# Mutations in a helical minibinder against a cyanobacterial protein

The target was a putative low-complexity protein from Cyanophyceae, or possibly one domain of it. Its binding site spanned a series of loops presenting aromatic, aliphatic, polar and charged side chains.

Target sequence: MGRRWDVGLVSAGLVMLLVACNSTKDLQKFQTTSRCSKCQLRGANLSGQTFTTAVLTGTDLASANLSRVVLTGADLRGVNLRNANLEGANLEGANLGEADLSGANLAGANLRQANLFKAQLPGANLAKTDLRQAVLFGTNLTDTQLAQADLVGANYSDSTQFPPGFNPVSQLMERLK

Starting sequence of the 66-residue binder: LERRKRYLEEKIENTIRVLGQETKEYARTPESDGERKAALAELIGALKNRLKESIEELERVEALMQ

The binder initially met the site with two helices. Helix 1 made largely polar contacts, including those with target Arg77, Arg112 and Asn115, while helix 2 covered target Phe117, Phe137 and Leu176. Each mutant was compared with the parent sequence, meaning the best design at that point. All structures and binding effects were predicted, not measured, and may be mistaken.

## 1. E10Y, L43Q and R50K

Combining E10Y, L43Q and R50K gave a large predicted loss. In the parent, binder Glu10 paired with target Arg112, Leu43 lay against target Phe117 and Phe137, and Arg50 engaged target Asn155, Glu174 and Leu176. The mutant could not be placed reliably. Removing a salt bridge and putting a polar amide beside two aromatic rings may both have contributed.

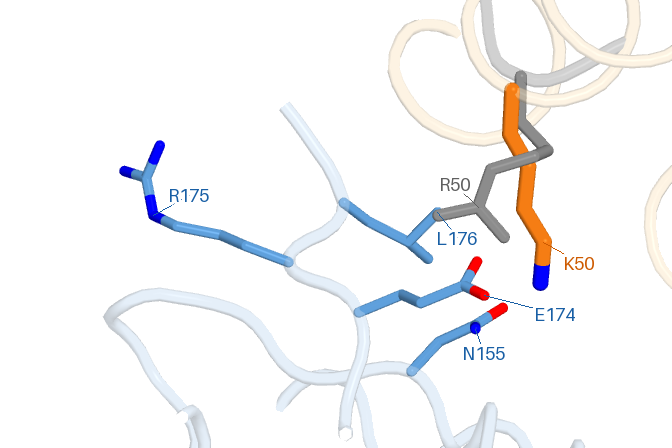
R50K overlaid on the parent's pose near target Asn155, Glu174 and Leu176, with the old side chain gray, the new one orange and target residues blue. Here and below, any dashes link polar atoms that lie close in one sampled model; the text goes by what most predictions agree on, which may be fewer bonds.

## 2. Q21W, A39M and R50F

The Q21W, A39M and R50F mutant ranked better and became the parent sequence. Binder Gln21 had touched target Asn95 and hydrogen-bonded to Asn115; Trp21 spread across both and Ala94. Where Ala39 had only grazed target Phe117 and Phe137, Met39 rested against them and Lys118. Phe50 gave up the arginine's hydrogen bond to target Asn155 and salt bridge to Glu174, but lay against Glu174 and Leu176.

Binder Glu22 also gained a salt bridge to target Arg77. Broader packing plausibly outweighed the lost polar bonds, although no single mutation could be credited.

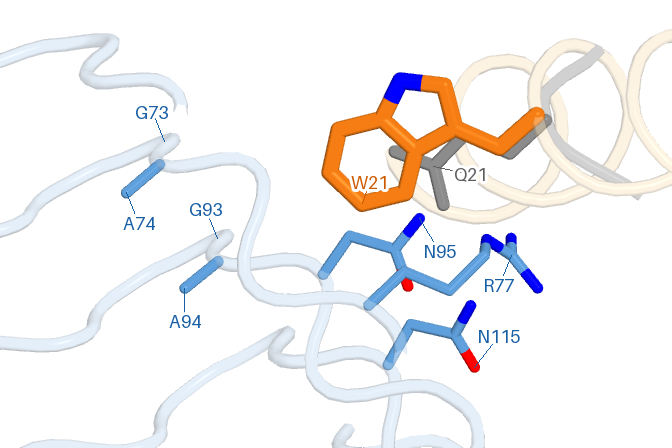
Q21W with target Ala94, Asn95, Asn115 and their neighbors.

## 3. L43M

L43M ranked worse. Both leucine and methionine contacted target Phe117 and Phe137, so the local contacts did not explain the result. The more flexible methionine may have been costlier to hold in place. Elsewhere, binder Glu22 lost its pairing with target Arg77.

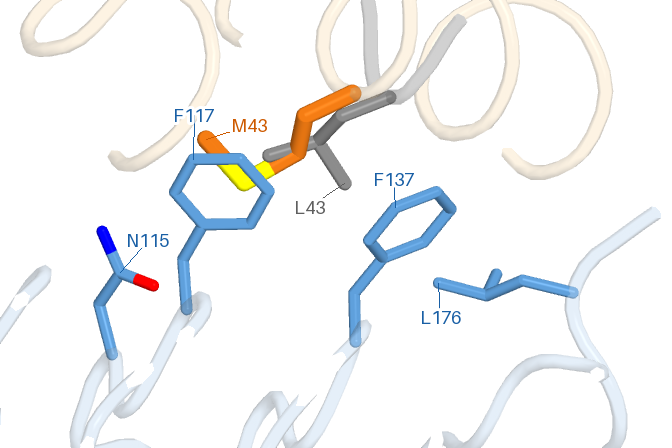
L43M beside target Phe117 and Phe137.

## 4. E10K

The charge reversal E10K produced a predicted loss. Binder Glu10 had formed a salt bridge with target Arg112, whereas Lys10 only brushed target Gln113 and Gln133. An acid probably suited this position because it complemented the arginine.

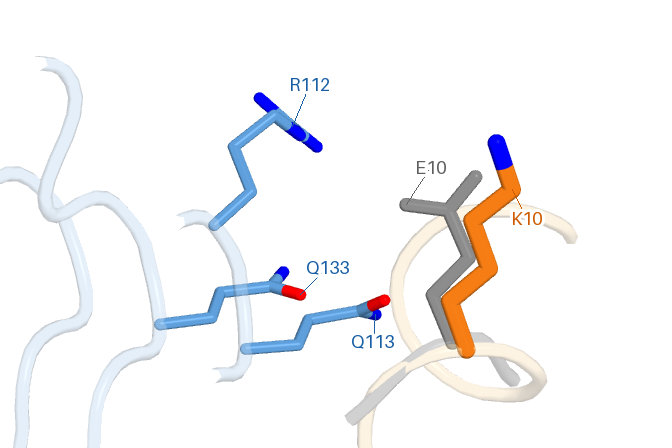
E10K near target Arg112, Gln113 and Gln133.

## 5. E42D and A46G

Together, E42D and A46G ranked worse than the parent sequence. Binder Glu42 had leaned on target Phe137, and Ala46 on target Leu176; the shorter replacements kept only faint contact. The salt bridge from binder Glu22 to target Arg77 also disappeared. Aspartate and glycine both favor helices less than the residues they replaced, so reduced packing or a less stable helix could have been responsible.

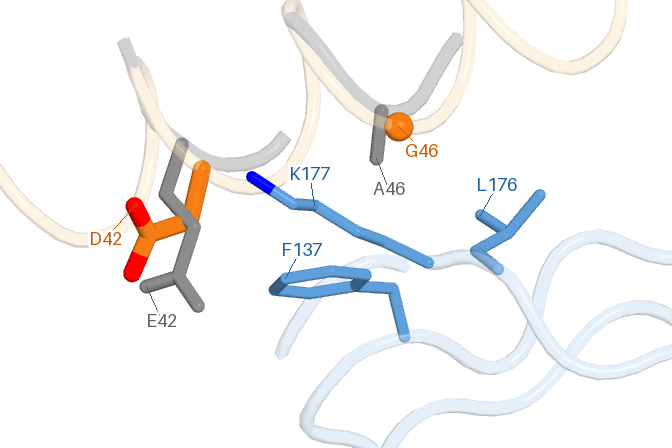
A46G and E42D with target Phe137, Leu176 and Lys177.

## 6. Y7H and V18H

A large predicted loss followed Y7H and V18H. Binder Tyr7 had contacted target Gln133 and hydrogen-bonded to Glu174, while Val18 sat against target Asn115 and Val135. No dependable binding arrangement emerged for the mutant. A polar ring may have fitted poorly in the valine's place, but the two mutations were not separated.

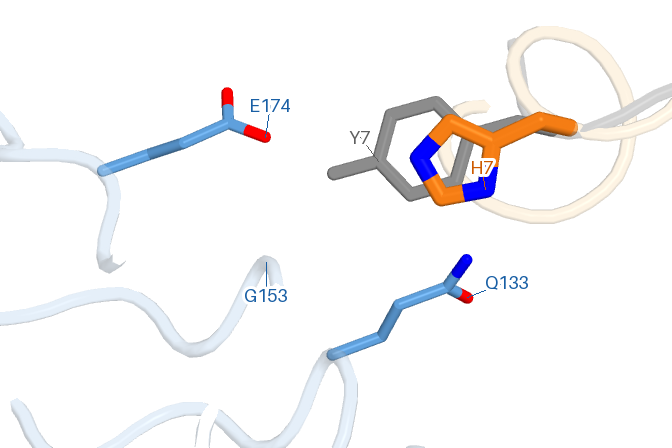
Y7H superimposed on the parent's pose, with target Gln133, Gly153 and Glu174.

## 7. E10I, E22R and A46E

The mutant carrying E10I, E22R and A46E ranked far worse. Its position on the target was uncertain, leaving only the parent's contacts as a guide. Binder Glu10 and Glu22 had paired with target Arg112 and Arg77, respectively, and Ala46 had touched target Leu176. Removing both acids, adding a positive charge near Arg77 and putting a carboxylate beside leucine were all plausible liabilities.

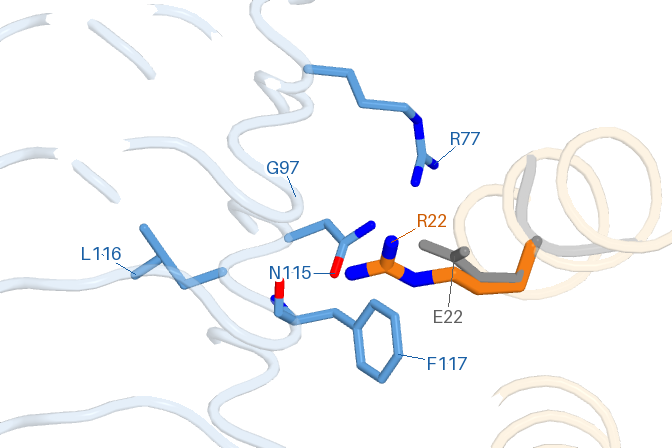
E22R laid onto the parent's pose near target Arg77, Asn115 and Phe117.

## 8. K11S, W21T and F50L

K11S, W21T and F50L brought a large predicted loss. In the parent, binder Lys11 contacted target Gln133 and hydrogen-bonded to the Gly153 backbone. Trp21 covered target Ala94, Asn95 and Asn115, and Phe50 met target Glu174 and Leu176. The mutant's contacts could not be assigned with confidence, but shrinking all three side chains probably removed surface from widely separated parts of the interface.

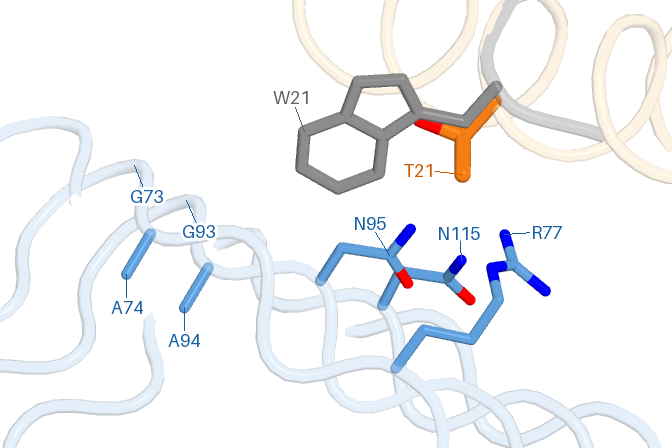
W21T overlaid on the parent's pose beside target Ala94, Asn95 and Asn115.

## 9. L43F

L43F yielded a predicted gain and was carried forward. Binder Phe43 kept the leucine's contacts with target Phe117 and Phe137 and also reached Val135. Meanwhile, binder Val18 and Leu47 lost touch with target Val135 and Leu176, respectively. Since methionine had ranked worse here, the patch appeared to favor a broad, rigid ring rather than just any hydrophobic side chain.

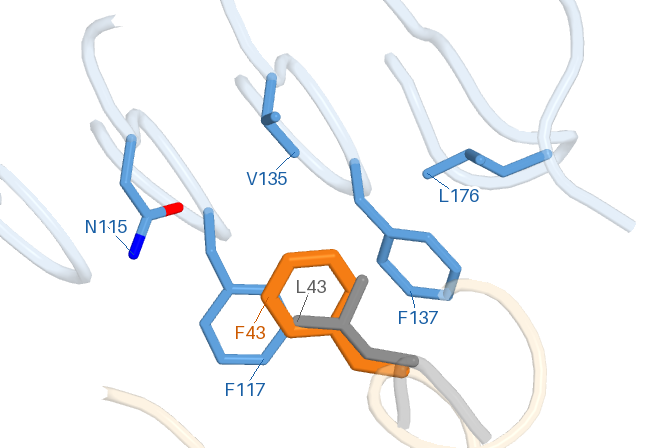
L43F among target Phe117, Val135 and Phe137.

## 10. Y7G and E42S

With Y7G and E42S, the design ranked far worse. Binder Tyr7 had engaged target Gln133 and Glu174, but Gly7 made no persistent contact, and Ser42 scarcely reached target Phe137, on which Glu42 had rested. Binder Glu10 also lost a hydrogen bond to target Gln133. Both helices thus gave up contacts, and glycine may additionally have loosened helix 1.

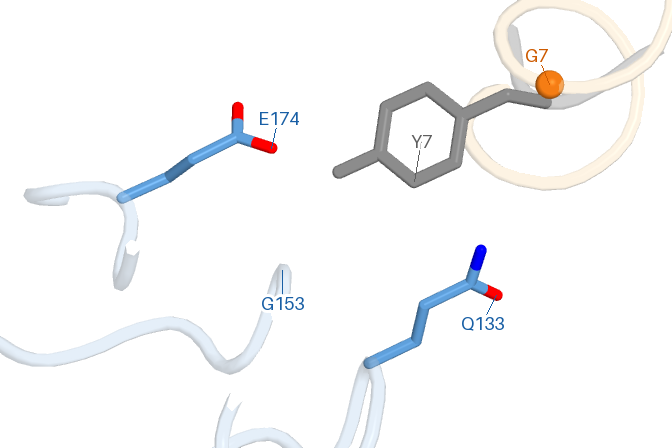
Y7G near target Gln133, Gly153 and Glu174.

## 11. V18I and L40I

V18I and L40I ranked better, and both entered the parent sequence. Binder Val18 had contacted target Asn115, and Ile18, one carbon larger, also restored contact with Val135. Ile40 lay against target Phe117, as Leu40 had. Fuller packing at position 18 was a possible explanation, although neither mutation was tested alone.

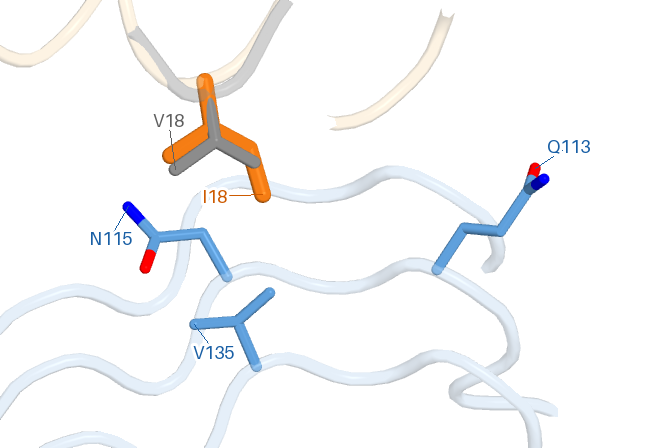
V18I with target Gln113, Asn115 and Val135.

## 12. I18T, E22Q and A46N

The predicted loss from I18T, E22Q and A46N was large. Binder Ile18 had fitted against target Asn115 and Val135, Glu22 had bonded to target Arg77 and Asn115, and Ala46 by now adjoined target Phe137. No reliable complex was obtained. The mutations made two nonpolar positions polar and removed the charge needed for a salt bridge, any of which could have mattered.

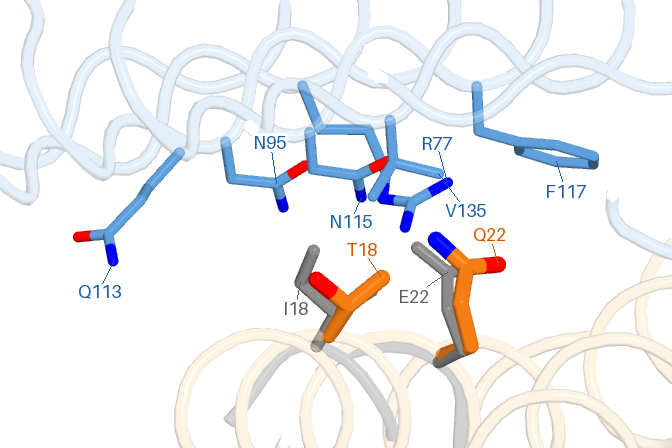
E22Q and I18T superimposed on the parent's pose, with target Arg77, Asn115 and Val135.

## 13. A46D

A46D alone ranked far worse. Binder Ala46 had contacted target Phe137, whereas Asp46 met Leu176. Binder Trp21 and Ile40 lost contact with target Asn115 and Phe117, respectively, and a new salt bridge from binder Arg4 to target Glu174 did not compensate. A carboxylate was probably costly in these hydrophobic surroundings and may have shifted the wider interface.

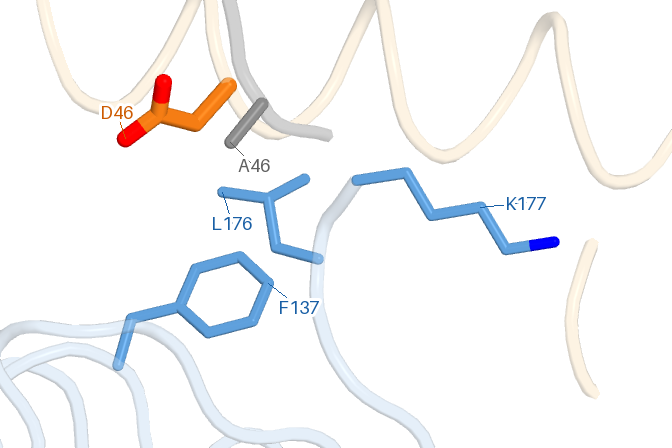
A46D beside target Phe137, Leu176 and Lys177.

## 14. Y7L

Y7L left the ranking essentially unchanged, and the parent sequence kept Tyr7. The tyrosine had lain against target Gln133 and Glu174, hydrogen-bonding to the latter, while leucine only skimmed Gln133. That bond therefore seemed dispensable. The earlier losses involving position 7 may have reflected the accompanying mutations, or the weaker helix preference of histidine and glycine.

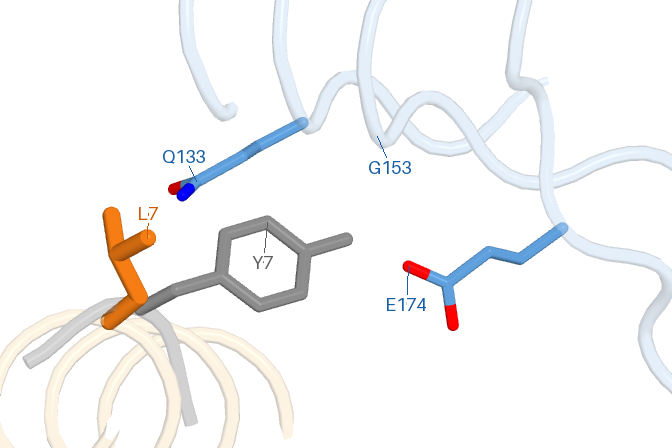
Y7L with target Gln133, Gly153 and Glu174.

## 15. I40R

I40R led to a predicted loss. Binder Arg40 retained the isoleucine's contact with target Phe117 and added a salt bridge to Glu98. However, target Arg77 lost its pairing with binder Glu22 and had binder Arg28 nearby in place of Arg36. Disturbing this network of charges may have cost more than the new bridge supplied.

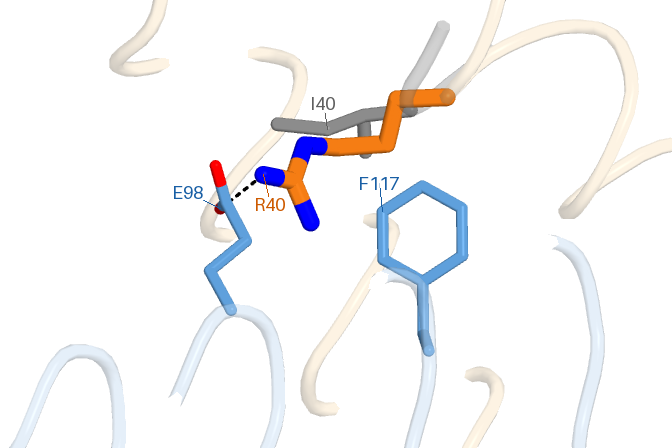
I40R near target Glu98 and Phe117.

## 16. E25R and E42R

The double reversal E25R and E42R ranked far worse. Binder Glu25 had formed a salt bridge with target Arg77 despite lying near Glu98. Arg25 instead paired with target Glu98 and touched Phe117, but faced the like charge of Arg77. Arg42 lost the glutamate's contact with target Phe137 and found no lasting replacement.

Binder Glu22 and Ile40 also parted from target Arg77 and Phe117, respectively. Repulsion and reduced packing may both have contributed.

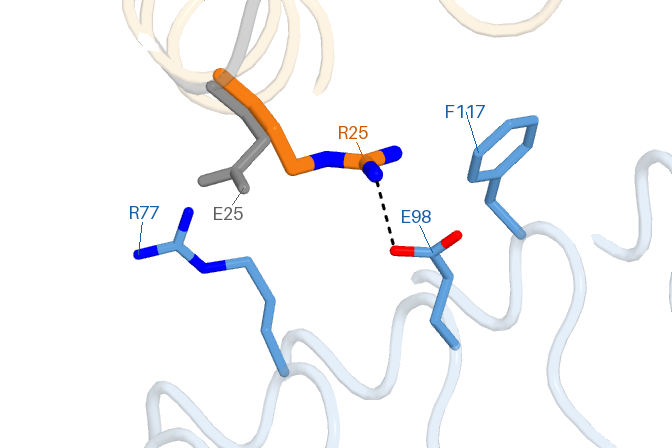
E25R with target Arg77, Glu98 and Phe117.

## Final design

Mutant 11 was the best overall and ranked far better than the starting design, with a confidently predicted interface. It carried Q21W, A39M and R50F from mutant 2 and L43F from mutant 9, together with V18I and L40I.

Final sequence: LERRKRYLEEKIENTIRILGWETKEYARTPESDGERKAMIAEFIGALKNFLKESIEELERVEALMQ

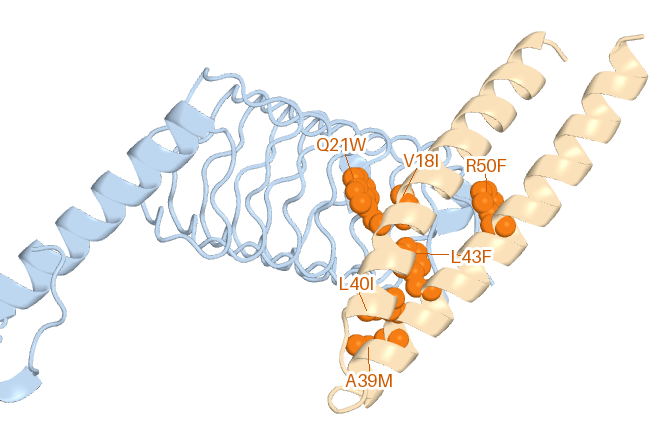
The whole final complex, with the target pale blue, the binder pale orange and side chains that differ from the start as orange spheres.

## What the predictions favored

The predictions favored a hydrophobic center over target Phe117, Val135 and Phe137. Binder Phe43 had the clearest support, flanked by aliphatic side chains at positions 18 and 40 and a small, nonpolar Ala46. Farther out, binder Trp21 covered target Ala94, Asn95 and Asn115, Met39 reached target Lys118, and Phe50 lay on target Glu174 and Leu176, although these three were supported only as a group.

Around this center, the preferred designs kept binder Glu10 opposite target Arg112, Glu22 and Glu25 opposite target Arg77, and Glu42 against target Phe137. Of these acids, only Glu10 was tested alone. Binder position 7 accepted either tyrosine or leucine.

The predictions argued against aspartate at binder position 46, methionine at 43, lysine at 10 and arginine at 40. They also disfavored combinations that shortened packing side chains, made them polar or reversed the acids, even when a new salt bridge formed.